Student: The target is the transcription repressor NadR, from the Terrabacteria group.

Target sequence: MSAGSGDARREKIMGALRGSESPLSGAALAERCGVSRQVVVTDIALLRTRGEKIVSTNRGYVLIADGPPPRPARLFKCRHTAEQTVDELTCVVDLGGCVEDVFVNHRVYGKVSSELGISSRRDVERFMAELASGVSAPLMEVTSGYHFHHVSAGSEEALDEVERALSERGYLAEPTDYEAATFS

Starting binder: GDEELFAEQERLYEELKRIREEKKSTHWAARFILNMLEKAAEVYRREGSVYLEPMEELLRRAREMIAELEAQ

This is the structural model for those sequences.
């Protein structure tokens, strides 16, 4: 199925709405797309029909995203001792980071992962208590072998601080080009 | 081989049962184990393993346990 010129125009409208900090008038969208305002009104109706949450205000159209905007995130490849796990996780959360997941690149099974959502010292304590209950050998790779985390934070500067803190502690390892491309 | 690999899946399933028995509310380890079992099933399907049918049954039981844990 090929996209028609109308499909390309509607994606241009979505791009403009996503990129705008303020409402965009039908006239502004019409000018950007080289069409009449009536065509923009029709396009907005079609976009709404397909599920886009576009709200009409007295100043123009606003795209409402589902939930808050995504926080910056970064992939870290980690290695440390099992005893160092609490320090790894605590330094991330203390710097405003959230450890979103853990995964390993298993030799046989490939990527094996679980969501974590560790964003507080209380979350770290809960996670460590489960580890202390005697996990199997495959689960030990997330504490003492090479493992990966996506860490999110409120800003790139916060992620820079997290990276620096983990590096200073000796917990970071360099991902291969494959890992960096595949697991980001 | 296939026999050793399936024995590992059975061991992972027993670990999942232990987690359920402890009535922990923490689900990350259980989900990690489930993901390992899912990946093993993918390997068995791809390779046509004679252990595919018992592996699929083990996975079905594991999914039921996870659903019970998460319903808490």
């Amino acid at each position: 199925m090929s996209a028609g010129s109308g499909d390309a125009r509607r994606e241009k409208i979505m791009g403009a709405l996503r990129g705008s900090e303020s409402p965009l008038s039908g006239a502004a969208l019409a000018e950007r797309c080289g069409v009449s305002r009536q065509v923009v009104v029709t396009d907005i109706a079609l976009l709404r029909t397909r599920g886009e949450k576009i709200v009409s205000t007295n100043r123009g159209y606003v795209l409402i995203a589902d939930g808050p905007p995504p926080r910056p995130a970064r992939l870290f490849k980690c290695r440390h001792t099992a005893e160092q796990t609490v320090d790894e996780l605590t330094c991330v959360v203390d710097l405003g980071g959230c450890v979103e997941d853990v995964f390993v690149n298993h030799r046989v099974y490939g990527k094996v992962s679980s969501e974590l959502g560790i964003s507080s010292r209380r979350d770290v304590e809960r996670f460590m208590a489960e580890l202390a209950s005697g996990v199997s050998a495959p689960l030990m790779e997330v504490t003492s072998g090479y493992h990966f985390h996506h860490v999110s934070a409120g800003s790139e500067e916060a992620l820079d601080e997290v990276e620096r803190a983990l590096s200073e502690r000796g917990y970071l390892a360099e991902p291969t080009d494959y890992e960096a491309a595949t697991f980001s | 081989g296939d026999e050793e690999l399936f024995a590992e899946q059975e061991r992972l399933y027993e670990e999942l049962k232990r987690i359920r028995e402890e009535k922990k509310s923490t689900h990350w380890a259980a989900r990690f184990i489930l993901n390992m079992l899912e990946k093993a099933a993918e390997v068995y399907r791809r390779e046509g393993s004679v252990y595919l049918e018992p592996m699929e049954e083990l996975l079905r039981r594991a999914r039921e346990m996870i659903a019970e844990l998460e319903a808490q």

Tutor: All the structures and binding outcomes here are computed, so they would need testing by experiment.

Student: What happens to binding when the binder carries N35Q and M65I?

Tutor: Binding probably improves, and this design becomes the baseline. In the binder's second helix, Q35 keeps asparagine's amide on a longer arm, still resting against target V112 and hydrogen bonding to the backbone of target S113. Position 65, in the third helix, stays off the interface. The binder shifts: its E8 gains a hydrogen bond to target H106 and a salt bridge to target R107, while its Q9, R18 and W28 lose hydrogen bonds. Neither mutation can be credited alone.

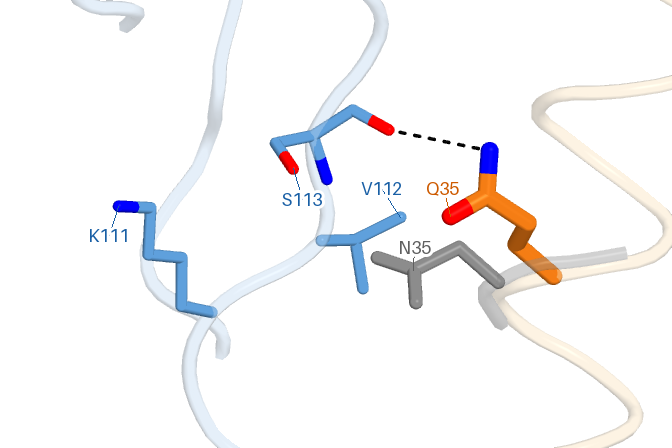
N35Q beside target K111, V112 and S113, with the old side chain gray, the new one orange and target residues blue. Each close-up shows one of several predicted models, with close polar atoms joined by dashes; the description keeps to bonds found in a majority of the models.

Student: Can you predict the effect of K39S and I66M on complex formation?

Tutor: Complex formation is predicted to be disfavoured. Binder K39, in the second helix, lies against target Y109 and V112 and hydrogen bonds to the target's K111 backbone. The shorter serine reaches only Y109, touching it and bonding to its backbone. Binder position 66 makes no lasting contact either way. The binder also moves, losing its E8 links to target H106 and R107, which may contribute.

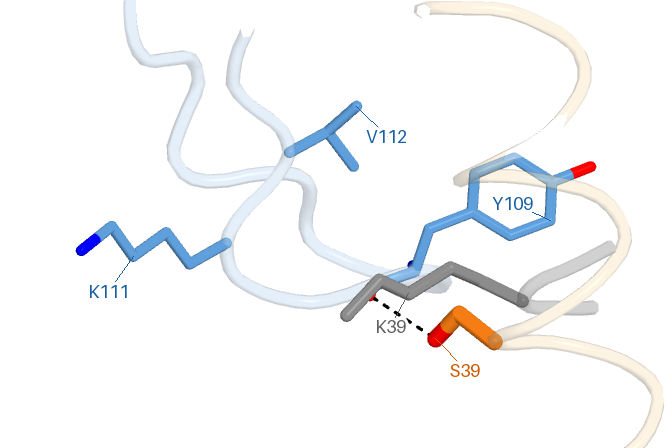
K39S with target Y109, K111 and V112.

Student: Is binding enhanced by T26A together with K39S?

Tutor: No, it is predicted to be diminished. Binder T26, in the loop before the second helix, touches target E130 and L131, whereas alanine touches only E130. Serine makes the same trade as before, and binder E8 again loses its polar links. Since both designs share K39S, that mutation may suit this baseline poorly.

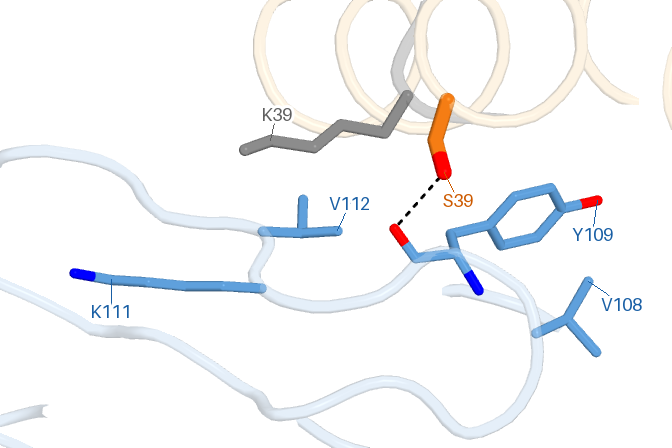
K39S with target V108, Y109, K111 and V112.

Student: Does T26K with K39F favour binding or disfavour it?

Tutor: It strongly disfavours predicted binding. A long, charged lysine replaces the threonine beside target E130 and L131, and a rigid ring replaces the lysine that bonded to the target's K111 backbone. Crowding is conceivable, but the binder cannot be placed reliably, so there are no new contacts to interpret.

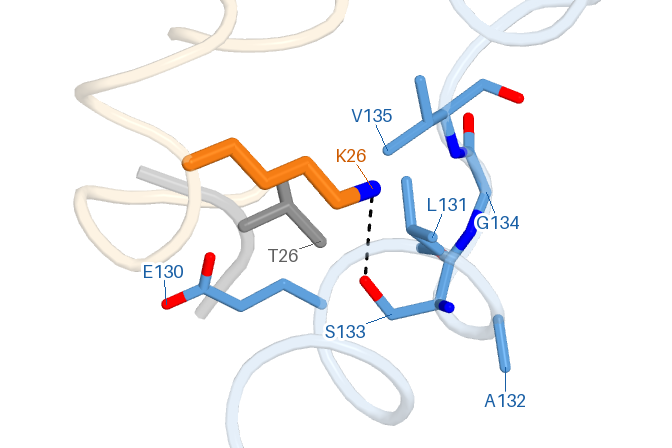
T26K with target residues E130 through V135.

Student: Where does the design with E4P and Q9L stand relative to the baseline?

Tutor: Behind it in predicted binding. Both positions lie in the binder's first helix. E4 only grazes target R107 and proline has no stable contact, while position 9 just brushes target Y109 with either side chain. Binder E8 loses its contacts with target H106, R107 and V142. Proline lacks a backbone hydrogen bond donor and might unsettle the helix, though leucine could also be responsible.

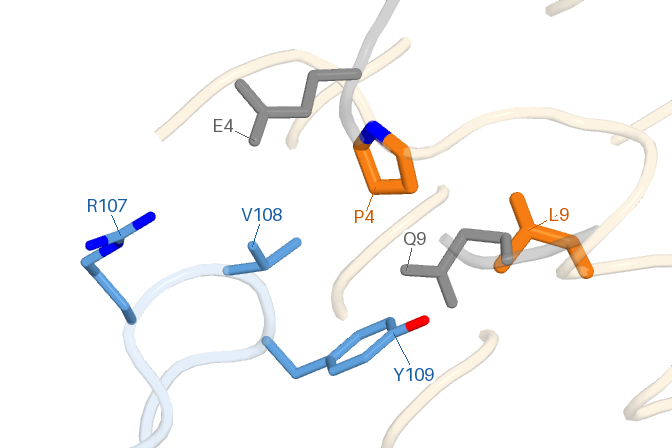
Q9L and E4P with target R107, V108 and Y109.

Student: How do E15Y and K39T change affinity?

Tutor: They probably lower it sharply. In the baseline, E15 in the binder's first helix rests on target P138, and binder K39 reaches target Y109, K111 and V112. Tyrosine adds bulk, and threonine is short, branched and less suited to helices. No dependable bound arrangement emerges, so the cause remains uncertain.

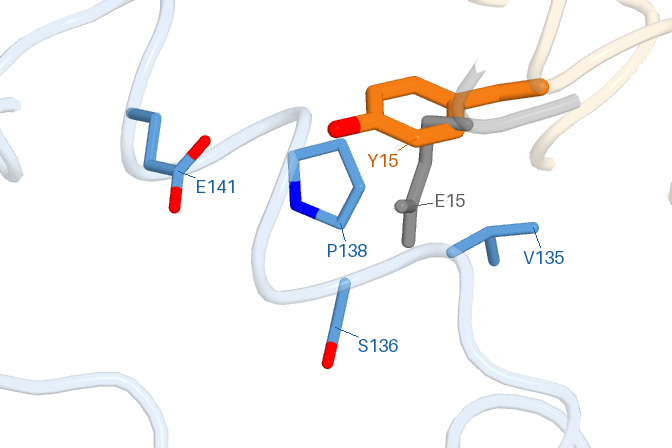
E15Y with target V135, S136, P138 and E141.

Student: What happens to binding with F32M and V43I?

Tutor: It probably improves, and both mutations, in the second helix, join the baseline. Like phenylalanine, M32 lies along target strand residues V112, S113 and S114, but it exchanges target V104 for L139 and V142. A flexible nonpolar chain may fit better between that strand and the target helix. I43 only skims target V108, where valine touched V108 and Y109. Binder Q9 and W28 gain hydrogen bonds to target Y109 and E130, respectively. Binder E8 loses its links to target H106 and R107, so those appear dispensable.

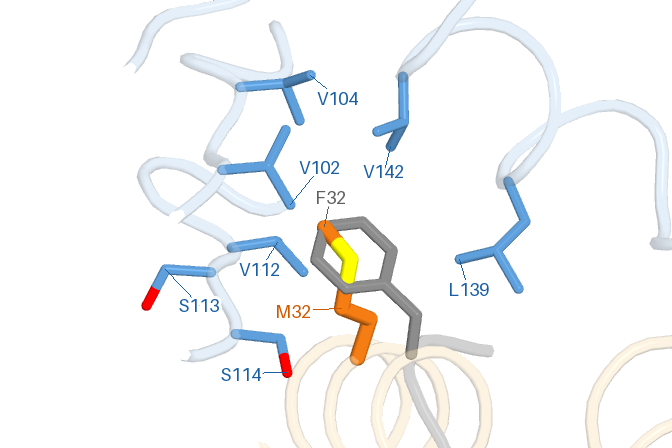
F32M with target V104, V112, S113, S114, L139 and V142.

Student: What do you predict for complex formation with K39S and M55Q?

Tutor: It is predicted to be favoured, making this the new baseline. Going in, binder K39 touches only target Y109. Serine keeps that contact and adds a hydrogen bond to the Y109 backbone, and binder L5 regains its contact there. Position 55, in the third helix, stays off the interface. Serine may now cost less because lysine's other contacts are already gone, although M55Q could contribute.

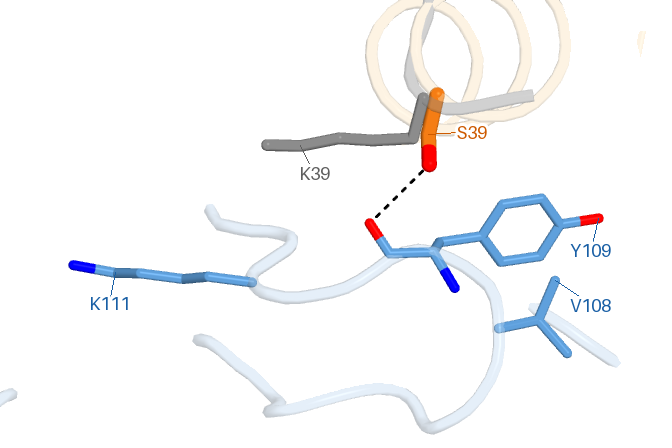
K39S with target V108, Y109 and K111.

Student: Is binding enhanced by L5R and L12V?

Tutor: No, it is predicted to be greatly diminished. These leucines in the first helix rest on target Y109 and P138, respectively. Arginine brings charge to one nonpolar contact and valine shortens the side chain at the other. That could loosen the helix's hold, but there is no trustworthy model of the complex to show it.

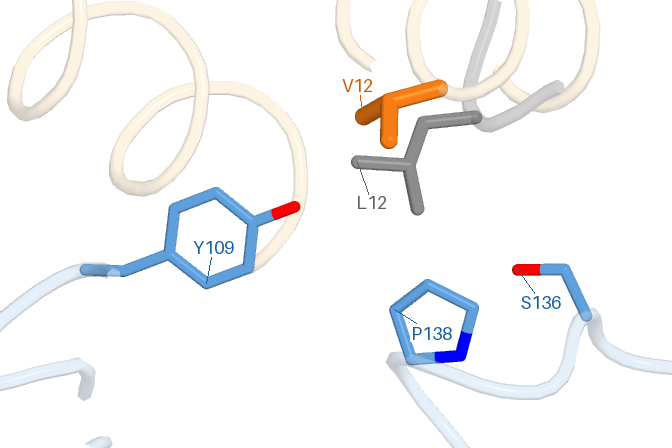
L12V with target Y109, S136 and P138.

Student: Do E8D and H27M favour binding or disfavour it?

Tutor: Neither, the predictions suggest, so the baseline stays. Binder E8 hydrogen bonds to target Y109 and touches target P138, while the shorter aspartate hardly reaches Y109. Position 27, in the second helix, has no lasting target contact before or after. The glutamate's contacts seem to matter little, unless H27M compensates.

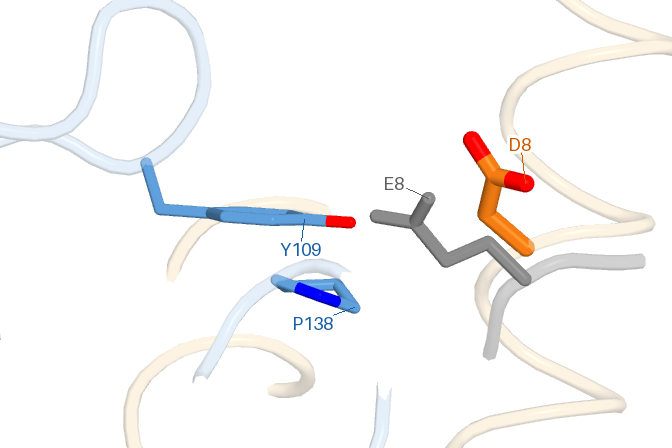
E8D with target Y109 and P138.

Student: Where does the design with L12I and S39A stand against the baseline?

Tutor: About level in predicted binding, and it is not carried forward. Isoleucine preserves leucine's contact with target P138. Alanine still touches target Y109 but has no hydroxyl to bond to its backbone, which suggests that serine's hydrogen bond is not essential.

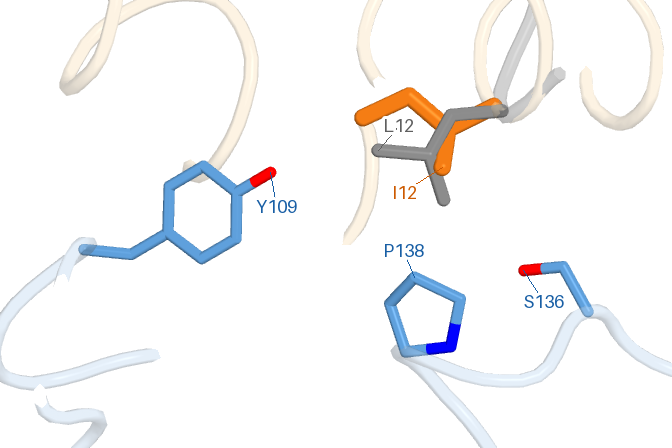
L12I with target Y109, S136 and P138.

Student: How do T26Y and Q35H change affinity?

Tutor: They probably lower it a great deal. Tyrosine loses threonine's contact with target E130. Histidine keeps the hydrogen bond to the target's S113 backbone but no longer rests on target V112, and binder E15 loses contact with target V135. Binder W28 gains a backbone hydrogen bond to target S114, apparently too little to compensate. Either new ring may fit its site poorly.

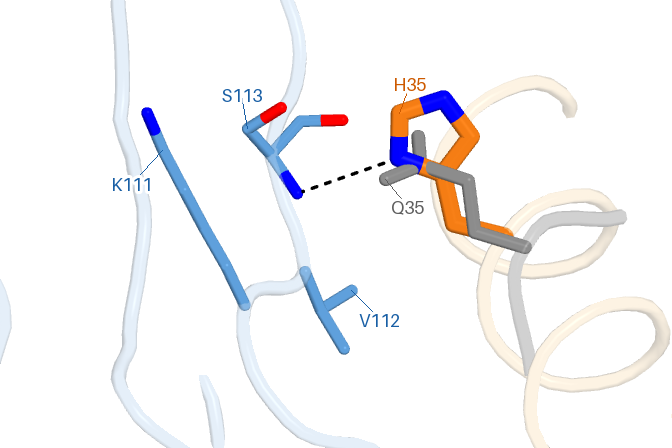
Q35H with target K111, V112 and S113.

Student: What happens to binding when the binder carries Q9F and T26H?

Tutor: It probably deteriorates severely. Phenylalanine replaces glutamine's hydrogen bond to target Y109 with nonpolar contact, and binder L5 and S39 stop packing against that tyrosine. Histidine still touches target E130 and adds a hydrogen bond to target S133. The visible losses cluster around Y109, but a cost from the larger loop residue cannot be excluded.

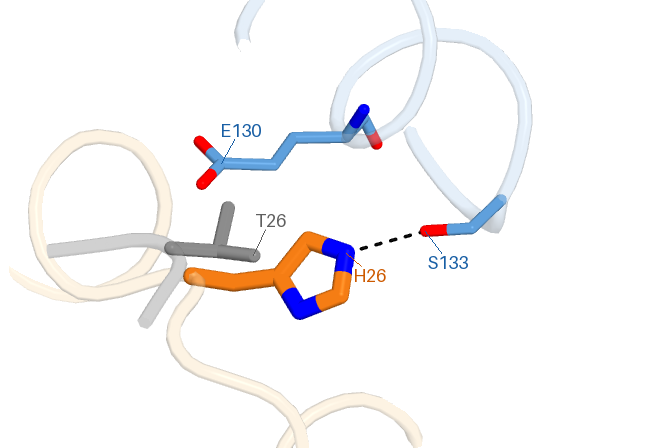
T26H with target E130 and S133.

Student: Can you predict how I33Y and M36G affect complex formation?

Tutor: It is predicted to be heavily disfavoured, with no reliable placement of the binder. In the baseline's second helix, I33 meets target L139, and M36 sits among target Y109, V112 and P138. Glycine removes that side chain and tends to destabilise helices, while tyrosine needs more room than isoleucine. Either could plausibly disrupt this nonpolar centre.

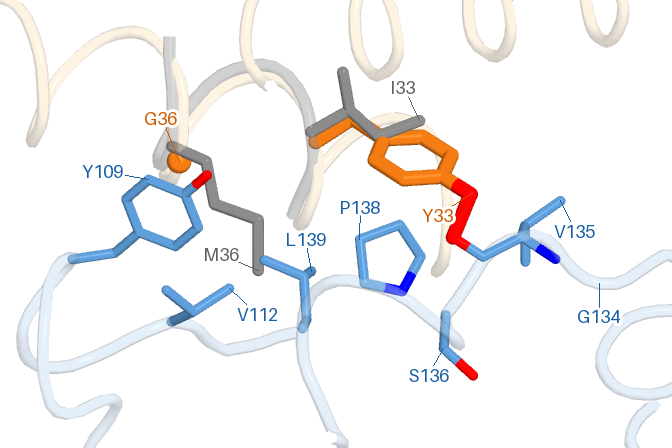
I33Y and M36G with target Y109, V112, P138 and L139.

Student: Is binding enhanced by Q9L and I19L?

Tutor: No, it is expected to be diminished. Leucine at binder position 9 touches target Y109 but cannot hydrogen bond to it, and binder E8 loses its contacts with target Y109 and P138. Position 19, also in the first helix, stays off the interface. Each design so far with a nonpolar residue at 9 falls behind, hinting that glutamine suits this spot, though none changes it alone.

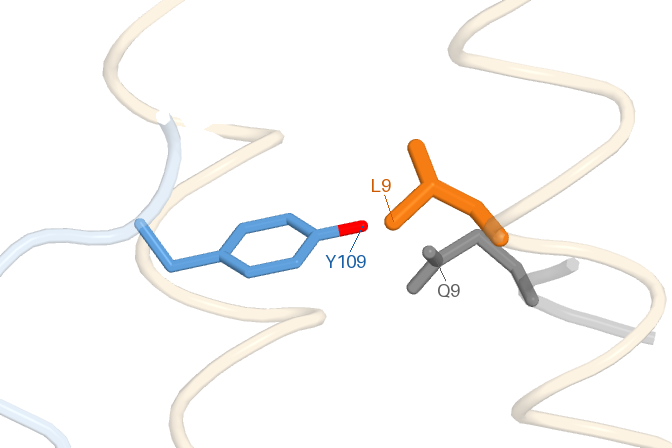
Q9L with target Y109.

Student: Do E21D and T26A favour binding or disfavour it?

Tutor: They are predicted to favour it, and both are kept. Position 21, in the first helix, has no stable target contact in either form. A26 still touches target E130 and now hydrogen bonds to it through its own backbone, while neighbouring binder S25 also gains a hydrogen bond to E130. A smaller side chain may let the loop settle around that carboxylate. The earlier design with T26A has a different baseline and partner mutation, so context seems to matter.

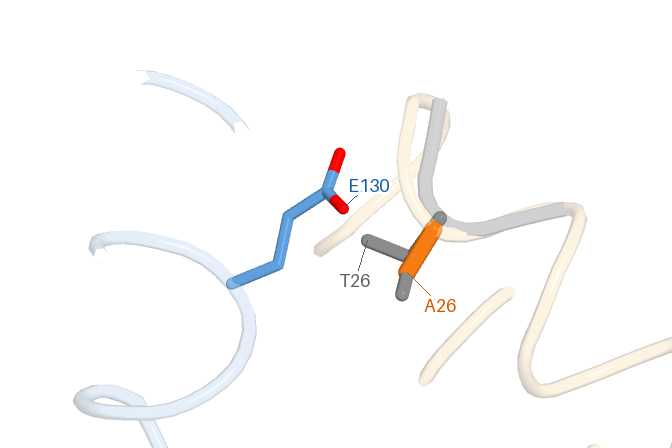
T26A with target E130.

Student: Which design is best overall?

Tutor: That one, with a confidently modelled interface and predicted binding far better than at the start. It carries E21D, T26A, F32M, N35Q, K39S, V43I, M55Q and M65I.

Its sequence: GDEELFAEQERLYEELKRIRDEKKSAHWAARMILQMLESAAEIYRREGSVYLEPQEELLRRAREIIAELEAQ

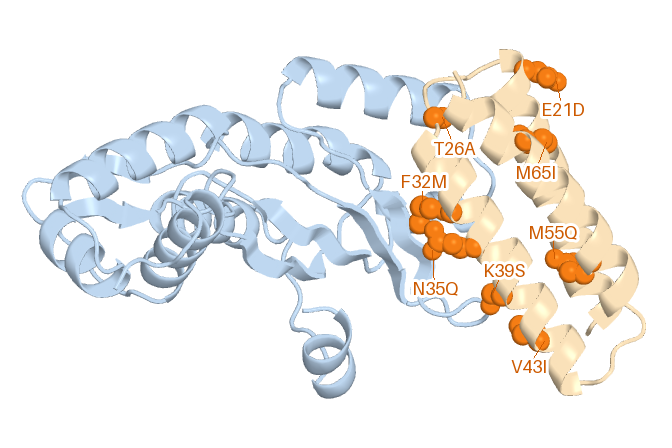
The whole final complex, with the target pale blue, the binder pale orange and side chains that differ from the start as orange spheres.

Student: What does this target want from a binder?

Tutor: The predictions favour a nonpolar face on the binder's second helix. W28 lies against target L116, F127, L131 and V142, flexible M32 spans the target's strand and helix, I33 meets target L139, and M36 contacts target Y109, V112 and P138.

Around that centre they favour hydrogen bonding partners: binder Q35 for the target's S113 backbone, binder Q9 for target Y109, binder E15 for target S136, and the binder's compact S25 and A26 loop for target E130. Binder position 12 accepts leucine or isoleucine, and serine or alanine suits position 39 in the later designs.

Because the mutations come in pairs, individual blame is an inference. Still, the predictions argue against large residues at binder position 26, nonpolar ones at 9, and the pairs that replace the nonpolar side chains at 5 and 12 or at 33 and 36 with charged, shorter or bulkier ones.